Target, a bacterial ethanolamine utilization protein: MKKIMLIGRTSCGKTTLTQKLMNEEVKYKKTQAVSYKSRIIDTPGEYVENKIYYKSLLVLSADAKIIILVQSAIDGATLFPPKFSTMFPKKEVIGLVTKIDLEGADIERSKRFLLEAGATEVFTIGLNDKKGLEAIKKRLVMNES

Starting design, a 69-residue minibinder: QTREEIEEEFGQKFYSSLLEYLDEIEENGEDPDSFDFDEFFDEFYDEFEDEFDDDDFDEFYDRYRRWFR

Here is the predicted structure of the unmutated complex.
Amino acid sequence: MKKIMLIGRTSCGKTTLTQKLMNEEVKYKKTQAVSYKSRIIDTPGEYVENKIYYKSLLVLSADAKIIILVQSAIDGATLFPPKFSTMFPKKEVIGLVTKIDLEGADIERSKRFLLEAGATEVFTIGLNDKKGLEAIKKRLVMNES
Amino acid sequence: QTREEIEEEFGQKFYSSLLEYLDEIEENGEDPDSFDFDEFFDEFYDEFEDEFDDDDFDEFYDRYRRWFR
Repeated sequence: MKKIMLIGRTSCGKTTLTQKLMNEEVKYKKTQAVSYKSRIIDTPGEYVENKIYYKSLLVLSADAKIIILVQSAIDGATLFPPKFSTMFPKKEVIGLVTKIDLEGADIERSKRFLLEAGATEVFTIGLNDKKGLEAIKKRLVMNES
Repeated sequence: QTREEIEEEFGQKFYSSLLEYLDEIEENGEDPDSFDFDEFFDEFYDEFEDEFDDDDFDEFYDRYRRWFR
């Protein structure tokens, strides 16, 4: 029943991640009990791209237990200010580095951005990265207990 | 109190204040695009400087102000 909220700039890979999680639900529906379709809150990129919309992120977070800050590995800058995680009291805030397979990807820089924003754990994922996807799914299922 | 714990407390106060400032703009019927970060940071400094050690507060304040510039 826990809901997951994704925050990240436009084109950071949030929509693709959402689709991957939803597609895995369909693939395992007959043998798996977990559904992501009603559990993911995908936020507009504008809400972190412009600080005047931070209240909208807080309001949307009311139904979420896990916040995922999504940072593209090919983006040399971050939109997540220092200790951004403290804006979401009583929520678990984790990081996700996307696009790690692309030319110009800098995983360590991206992890640093997310840790400085206050993420307690940082995951990575690339194109067709089954290991990366399974690690994320395992983390999300663990918080259901 | 560790430095990480102090910065976490600073962050909590900072984002709570920022959200209150944005609410105040909306309540006054003002355009959210009229948000003045310099005015917000000046008010935040005046309200919270005495709640922290001077060196810690100035360091965090300067870093956050630079980030939101």

The site has a helical side, with target residues Lys51, Ile52, Tyr54, Lys55 and Leu58, next to a loop running from Thr78 through Leu79, Phe80, Pro81 and Pro82 to Lys83. Phe84, Thr86 and Met87 follow in another helical stretch. The three-helix binder meets this surface mainly with its first and third helices. All structures and binding changes here are computed, and none has been confirmed by measurement.

Each variant is made from the incumbent, the best design so far, and compared with it. Mutations are always in the binder.

## Variant 1: E8Q+L22K

E8Q+L22K on the target: probable impairment, and a large one. Glu8 only grazes the target's Thr86, while Leu22 rests against its Ile52. The variant has no reliable placement, so its contacts are unknown. Putting a charge against a hydrophobic isoleucine is a plausible cause, though the two mutations cannot be separated.

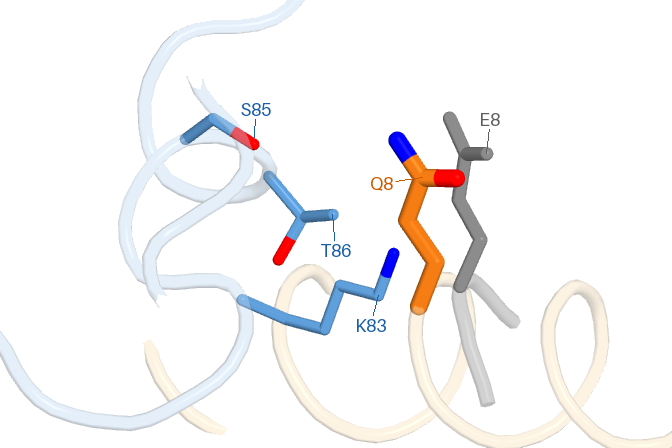
E8Q laid onto the earlier pose near target Lys83, Ser85 and Thr86, with the old side chain gray, the new one orange and target residues blue. Only one of the repeated predictions is pictured each time, with dashes for its possible hydrogen bonds; the text counts only contacts that most of the models share.

## Variant 2: Y15W+F68V

As a result of Y15W+F68V, much predicted affinity is lost. Tyr15 lies against target Pro81, Lys83, Phe84 and Met87 and hydrogen-bonds to the Pro82 backbone. Phe68, in the third helix, spans target Lys51, Tyr54 and Pro81. No dependable pose emerges, perhaps because tryptophan is bulkier and lacks the hydroxyl, while valine has little reach.

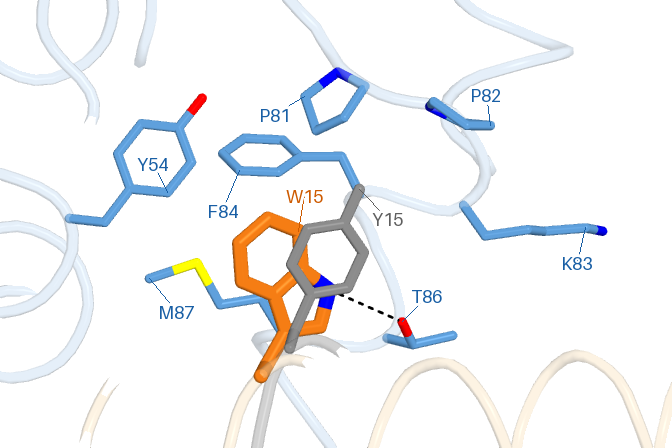
Y15W among target Tyr54, Pro81 to Phe84, Thr86 and Met87.

## Variant 3: D23E+F68S

Expected effect on affinity, D23E+F68S: strongly detrimental. Glu23 preserves the salt bridge to target Lys55, but Ser68 makes no lasting contact, which points to the missing ring. Binder Trp67 gains hydrogen bonds to the target loop's backbone and Phe60 reaches Pro82. However, Tyr64 lets go of that proline, and Glu4 loses its salt bridge to target Lys83.

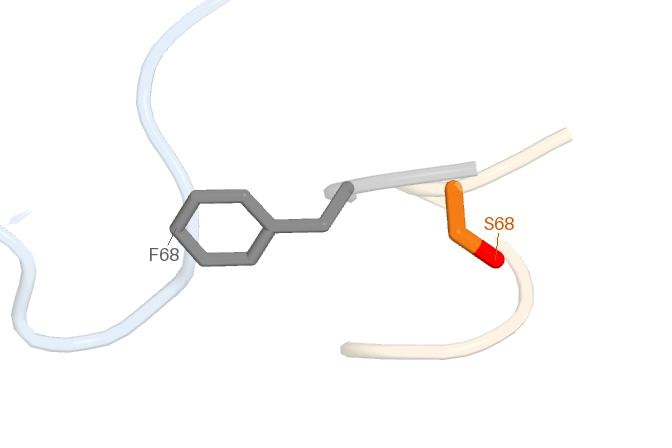
F68S with the old binder laid onto the new pose and no target residue close enough to draw.

## Variant 4: E7R+L18K

The predicted outcome of E7R+L18K for engagement of the target is a large loss. In the incumbent's first helix, Glu7 lies along target Lys83 and Leu18 against target Tyr54. The variant cannot be placed with confidence. Both mutations add positive charge facing a lysine-rich site, so repulsion is a reasonable guess.

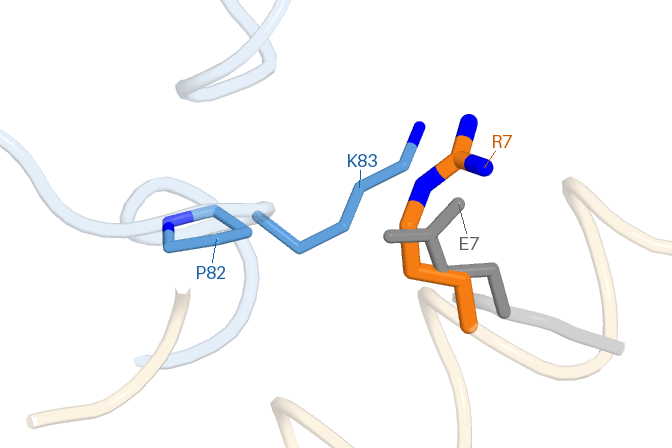
E7R laid onto the earlier pose beside target Pro82 and Lys83.

## Variant 5: E7Y+Y64L

If E7Y+Y64L is made, the binder is predicted to bind worse. Tyr7 still leans on target Lys83, although without glutamate's complementary charge. Leu64 keeps contact with target Pro82 but cannot make tyrosine's hydrogen bond to its backbone. Either loss could matter, and a new contact from binder Phe60 to Pro82 apparently does not compensate.

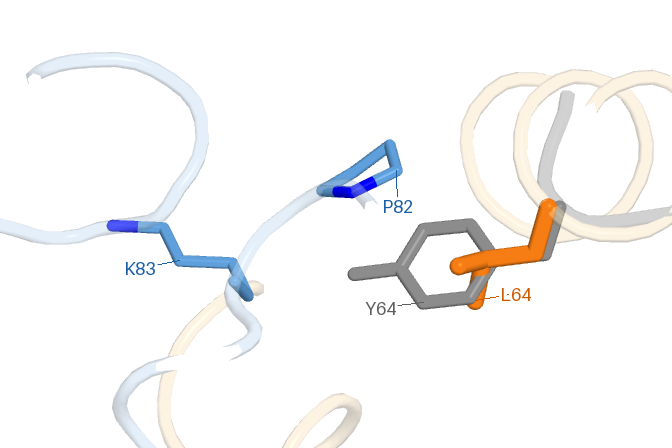
Y64L beside target Pro82 and Lys83.

## Variant 6: E7R+Y15L

For E7R+Y15L, modelled affinity is greatly worsened. Again there is no trustworthy pose. Arg7 would bring like charge toward target Lys83, and Leu15 gives up both the broad ring and the hydroxyl that suit the surface around target Pro82. Each position has been changed in an earlier losing pair, so neither can be singled out.

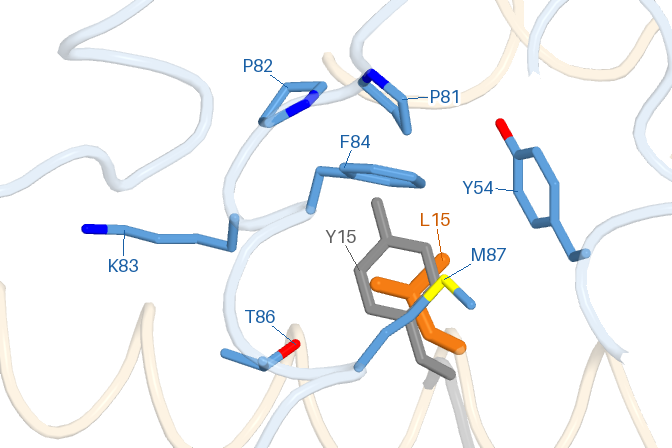
Y15L among target Tyr54, Pro81 to Phe84, Thr86 and Met87.

## Variant 7: L19P+F37Y

L19P+F37Y on the target: probable severe impairment. Leu19 touches target Tyr54, Lys55 and Met87, and proline keeps only the first two. Lacking a backbone NH, it may also strain the first helix. In the second helix, Tyr37 barely reaches target Lys51, where Phe37 sat against it. Binder Phe68 also loses target Tyr54.

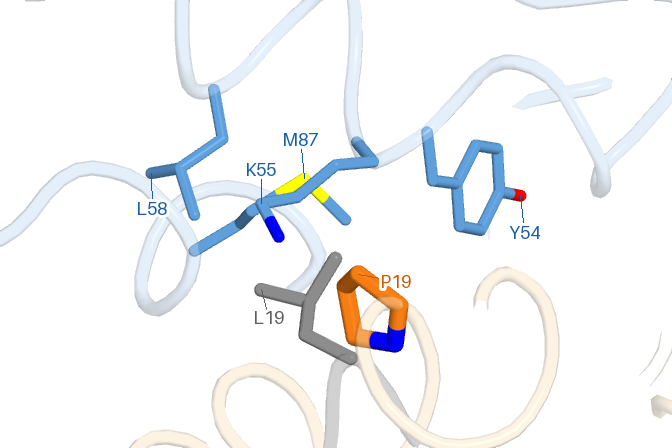
L19P facing target Tyr54, Lys55, Leu58 and Met87.

## Variant 8: Y64K+W67P

With Y64K+W67P, a great deal of predicted affinity is lost. Trp67 covers the target loop from Leu79 to Pro82, whereas Pro67 holds on to nothing. Lys64 trades tyrosine's grip on target Pro82 for a glancing contact with Lys83. The binder adopts a different pose, plausibly because two rings facing the loop are gone and proline disturbs the third helix.

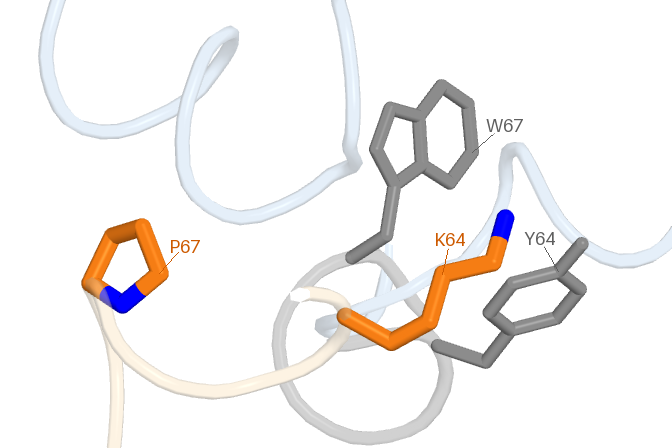
W67P and Y64K with the old binder laid onto the new pose and no target residue close enough to draw.

## Variant 9: E8N+L18F

Expected effect on affinity, E8N+L18F: beneficial. Where Glu8 merely brushed target Thr86, Asn8 settles against it and hydrogen-bonds to Lys83. Phe18 retains leucine's contact with target Tyr54 and extends to Lys51, whose hydrocarbon stem is a suitable partner for a ring. Either or both may account for the gain, which comes despite losing the salt bridge from binder Glu4. This variant becomes the incumbent.

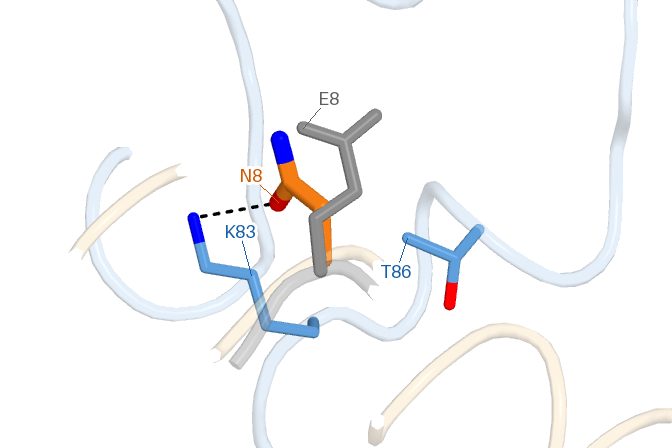
E8N beside target Lys83 and Thr86.

## Variant 10: L19F+W67F

The computed outcome of L19F+W67F for engagement of the target is a loss. Phe19 keeps leucine's partners and adds target Leu58. Phe67 covers Thr78 to Pro82, as Trp67 does in the incumbent, and adds target Lys51. Even the Glu4 salt bridge returns, so the contacts do not explain this result.

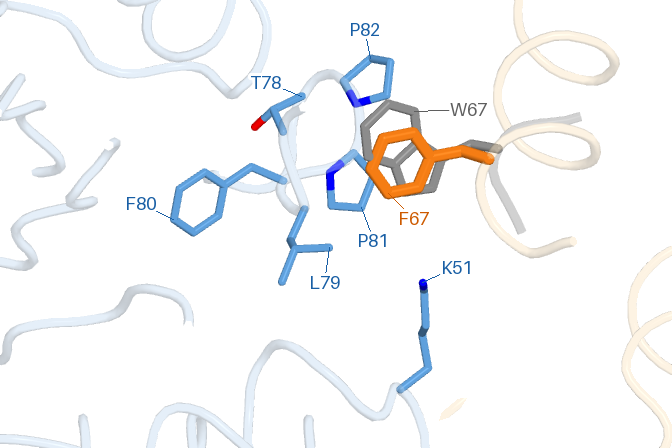
W67F beside target Lys51 and Thr78 to Pro82.

## Variant 11: E7S+L19Y

If E7S+L19Y is made, the binder is expected to bind far worse. Short Ser7 hardly reaches target Lys83. Tyr19 touches target Leu58 but abandons Tyr54, Lys55 and Met87, suggesting that it does not fit leucine's space. Although Glu4 regains its salt bridge, binder Asn8, Tyr15 and Leu22 lose their packing against target Thr86, Pro81 and Ile52, respectively.

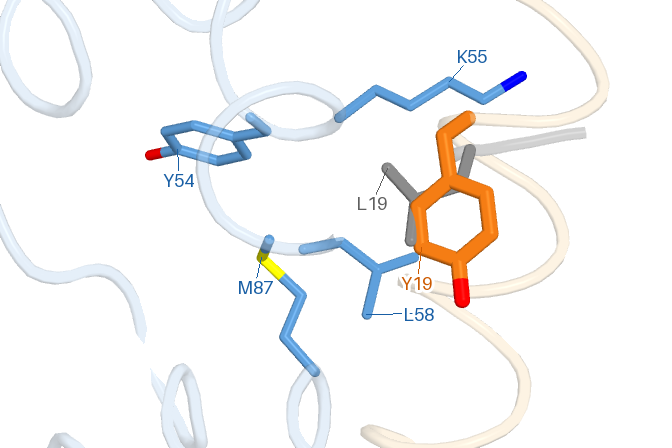
L19Y facing target Tyr54, Lys55, Leu58 and Met87.

## Variant 12: Q12A+W67F

For Q12A+W67F, predicted affinity is improved. Ala12 sheds glutamine's side-chain contact with target Thr86 but keeps the backbone hydrogen bond, and alanine suits a helix. Phe67 covers the same loop residues as tryptophan. Binder Glu4 recovers its salt bridge and Phe35 reaches target Lys51, while Tyr15 slips off Pro81.

Both mutations are carried into the new incumbent, with neither tested alone. Since W67F also appears in variant 10, that loss may have more to do with L19F.

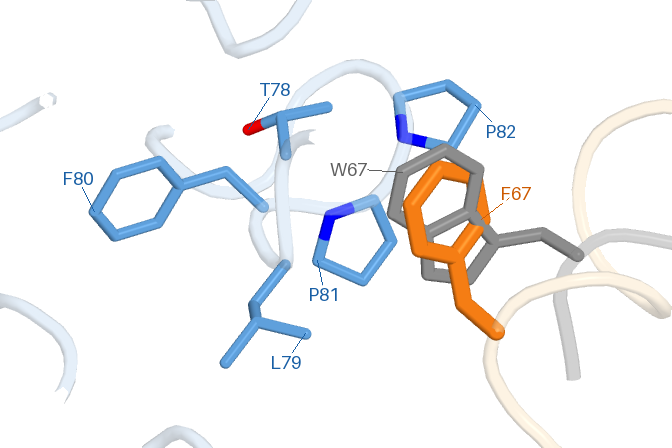
W67F along the target loop from Thr78 to Pro82.

## Variant 13: L19W+F68S

L19W+F68S on the target: probable major impairment. Both original residues contact target Tyr54, with Leu19 also reaching Met87 and Phe68 reaching Pro81. No credible pose is found. Tryptophan may crowd position 19, while serine removes a hydrophobic surface, as in variant 3.

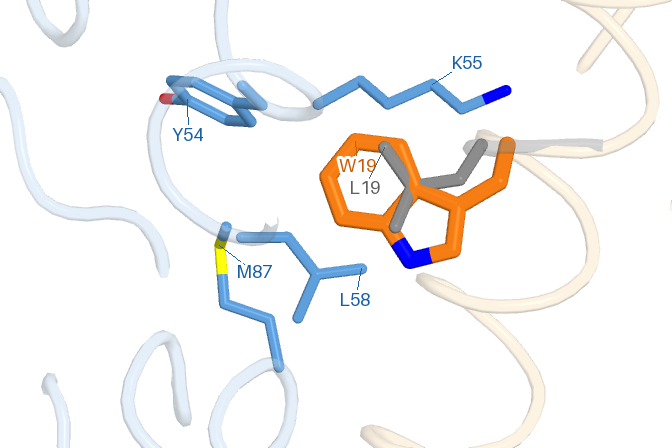
L19W facing target Tyr54, Lys55, Leu58 and Met87.

## Variant 14: L19Y+F68L

As a result of L19Y+F68L, predicted affinity falls sharply. Leu68 retains target Lys51, Tyr54 and Pro81 and adds a backbone hydrogen bond to Lys51. Tyr19 again exchanges leucine's partners for target Leu58 alone, making it the likelier cause.

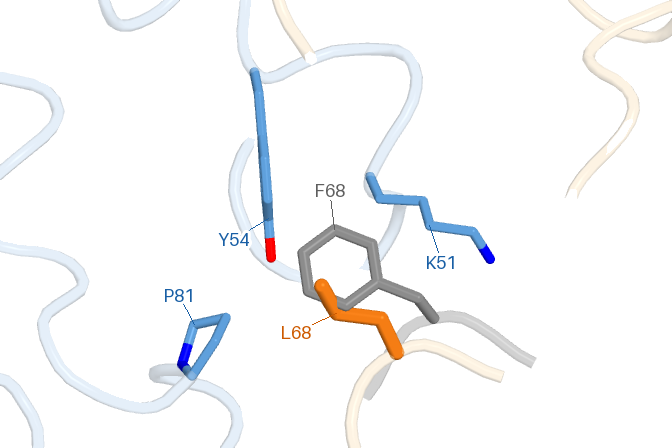
F68L beside target Lys51, Tyr54 and Pro81.

## Variant 15: F68L+R69D

Effect on affinity, F68L+R69D: essentially none expected. Leu68 stays against target Lys51 and Tyr54, though it loses Pro81, and binder Leu22 loses target Ile52. At the binder's tip, Asp69 only skims Lys51, just as arginine does. Leucine thus seems tolerable at 68, which strengthens the case against Tyr19 in variant 14. The incumbent stays.

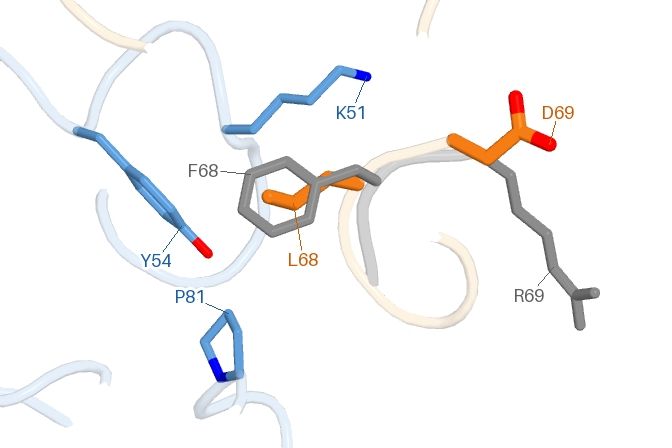
F68L and R69D near target Lys51, Tyr54 and Pro81.

## Variant 16: A12T+F67L

The modelled outcome of A12T+F67L for engagement of the target is a loss. Thr12 keeps the backbone hydrogen bond to target Thr86, although its branched side chain is less suited to a helix. Leu67 gains a backbone hydrogen bond to target Lys51 but keeps only Thr78 and Pro81 of the loop. A flat ring probably covers this stretch better.

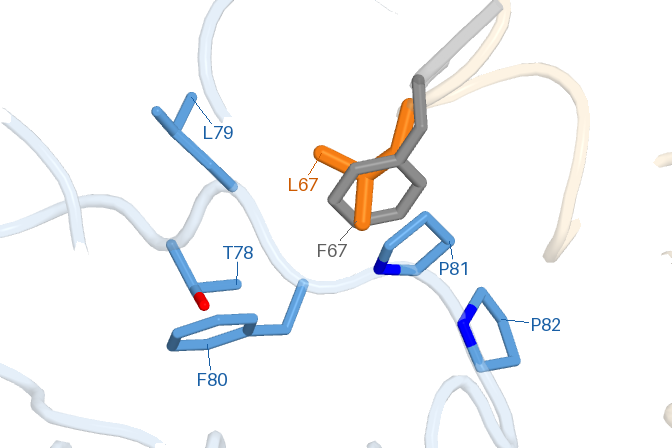
F67L along the target loop from Thr78 to Pro82.

## Variant 17: Y64F+F67T

If Y64F+F67T is made, the binder is predicted to bind much worse. Phe64 still touches target Pro82 but has no hydroxyl for its backbone, and Thr67 retains only Pro82 of the whole loop. Binder Arg63 and Phe35 also lose contacts. New ones, from Asp23 to target Lys55 and from the Phe68 backbone to Lys51, appear too little to offset the weakened hold on the loop.

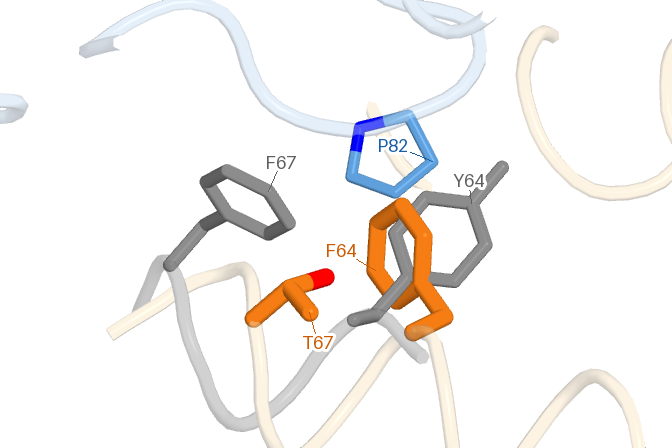
F67T and Y64F near target Pro82, with the old binder laid onto the new pose.

## Variant 18: F68R+R69Y

For F68R+R69Y, computed affinity is worsened. Arg68 gives up target Tyr54 and Pro81 and scarcely meets the like-charged Lys51, while Tyr69 finds no stable partner. Binder Phe37 picks up Lys51, but Glu4 loses its salt bridge and Pro32 leaves target Ile52. Losing the hydrophobic residue at 68 is the most plausible explanation.

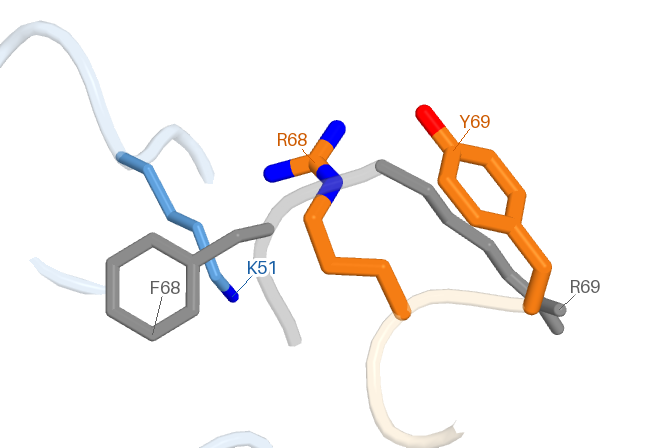
F68R and R69Y near target Lys51, with the old binder laid onto the new pose.

## The best design

Variant 12 is the best overall, carrying E8N+Q12A+L18F+W67F relative to the start. It is predicted to bind better than the starting design, and its interface is modelled with confidence.

Final sequence: QTREEIENEFGAKFYSSFLEYLDEIEENGEDPDSFDFDEFFDEFYDEFEDEFDDDDFDEFYDRYRRFFR

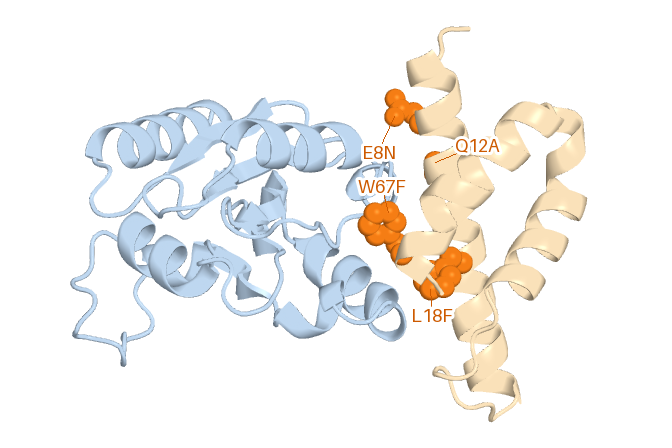
The whole final complex, with the target pale blue, the binder pale orange and the side chains that differ from the start as orange spheres.

## What this target wants

Since every mutation came in a pair, preferences at single positions are inferences. Along the target's Thr78 to Pro82 loop, the predictions favor an aromatic ring at binder position 67, with phenylalanine sufficient. They also favor tyrosines at 15 and 64, which combine packing with hydrogen bonds to the Pro82 backbone.

Around target Lys51, Ile52 and Tyr54, they favor hydrophobic binder residues: Phe18, Leu19, Leu22, and phenylalanine or leucine at 68. Polar partners belong at the edges, with Glu4, Glu7 and Asn8 toward target Lys83 and Asp23 toward Lys55. Binder positions 11 and 12 hydrogen-bond to target Thr86 through their backbone, and glycine and alanine serve there.

The predictions disfavor new positive charges facing this lysine-rich site, prolines in the contacting helices, and small or polar replacements at 67 and 68. They also argue against rings at 19, even one that appears to add contacts.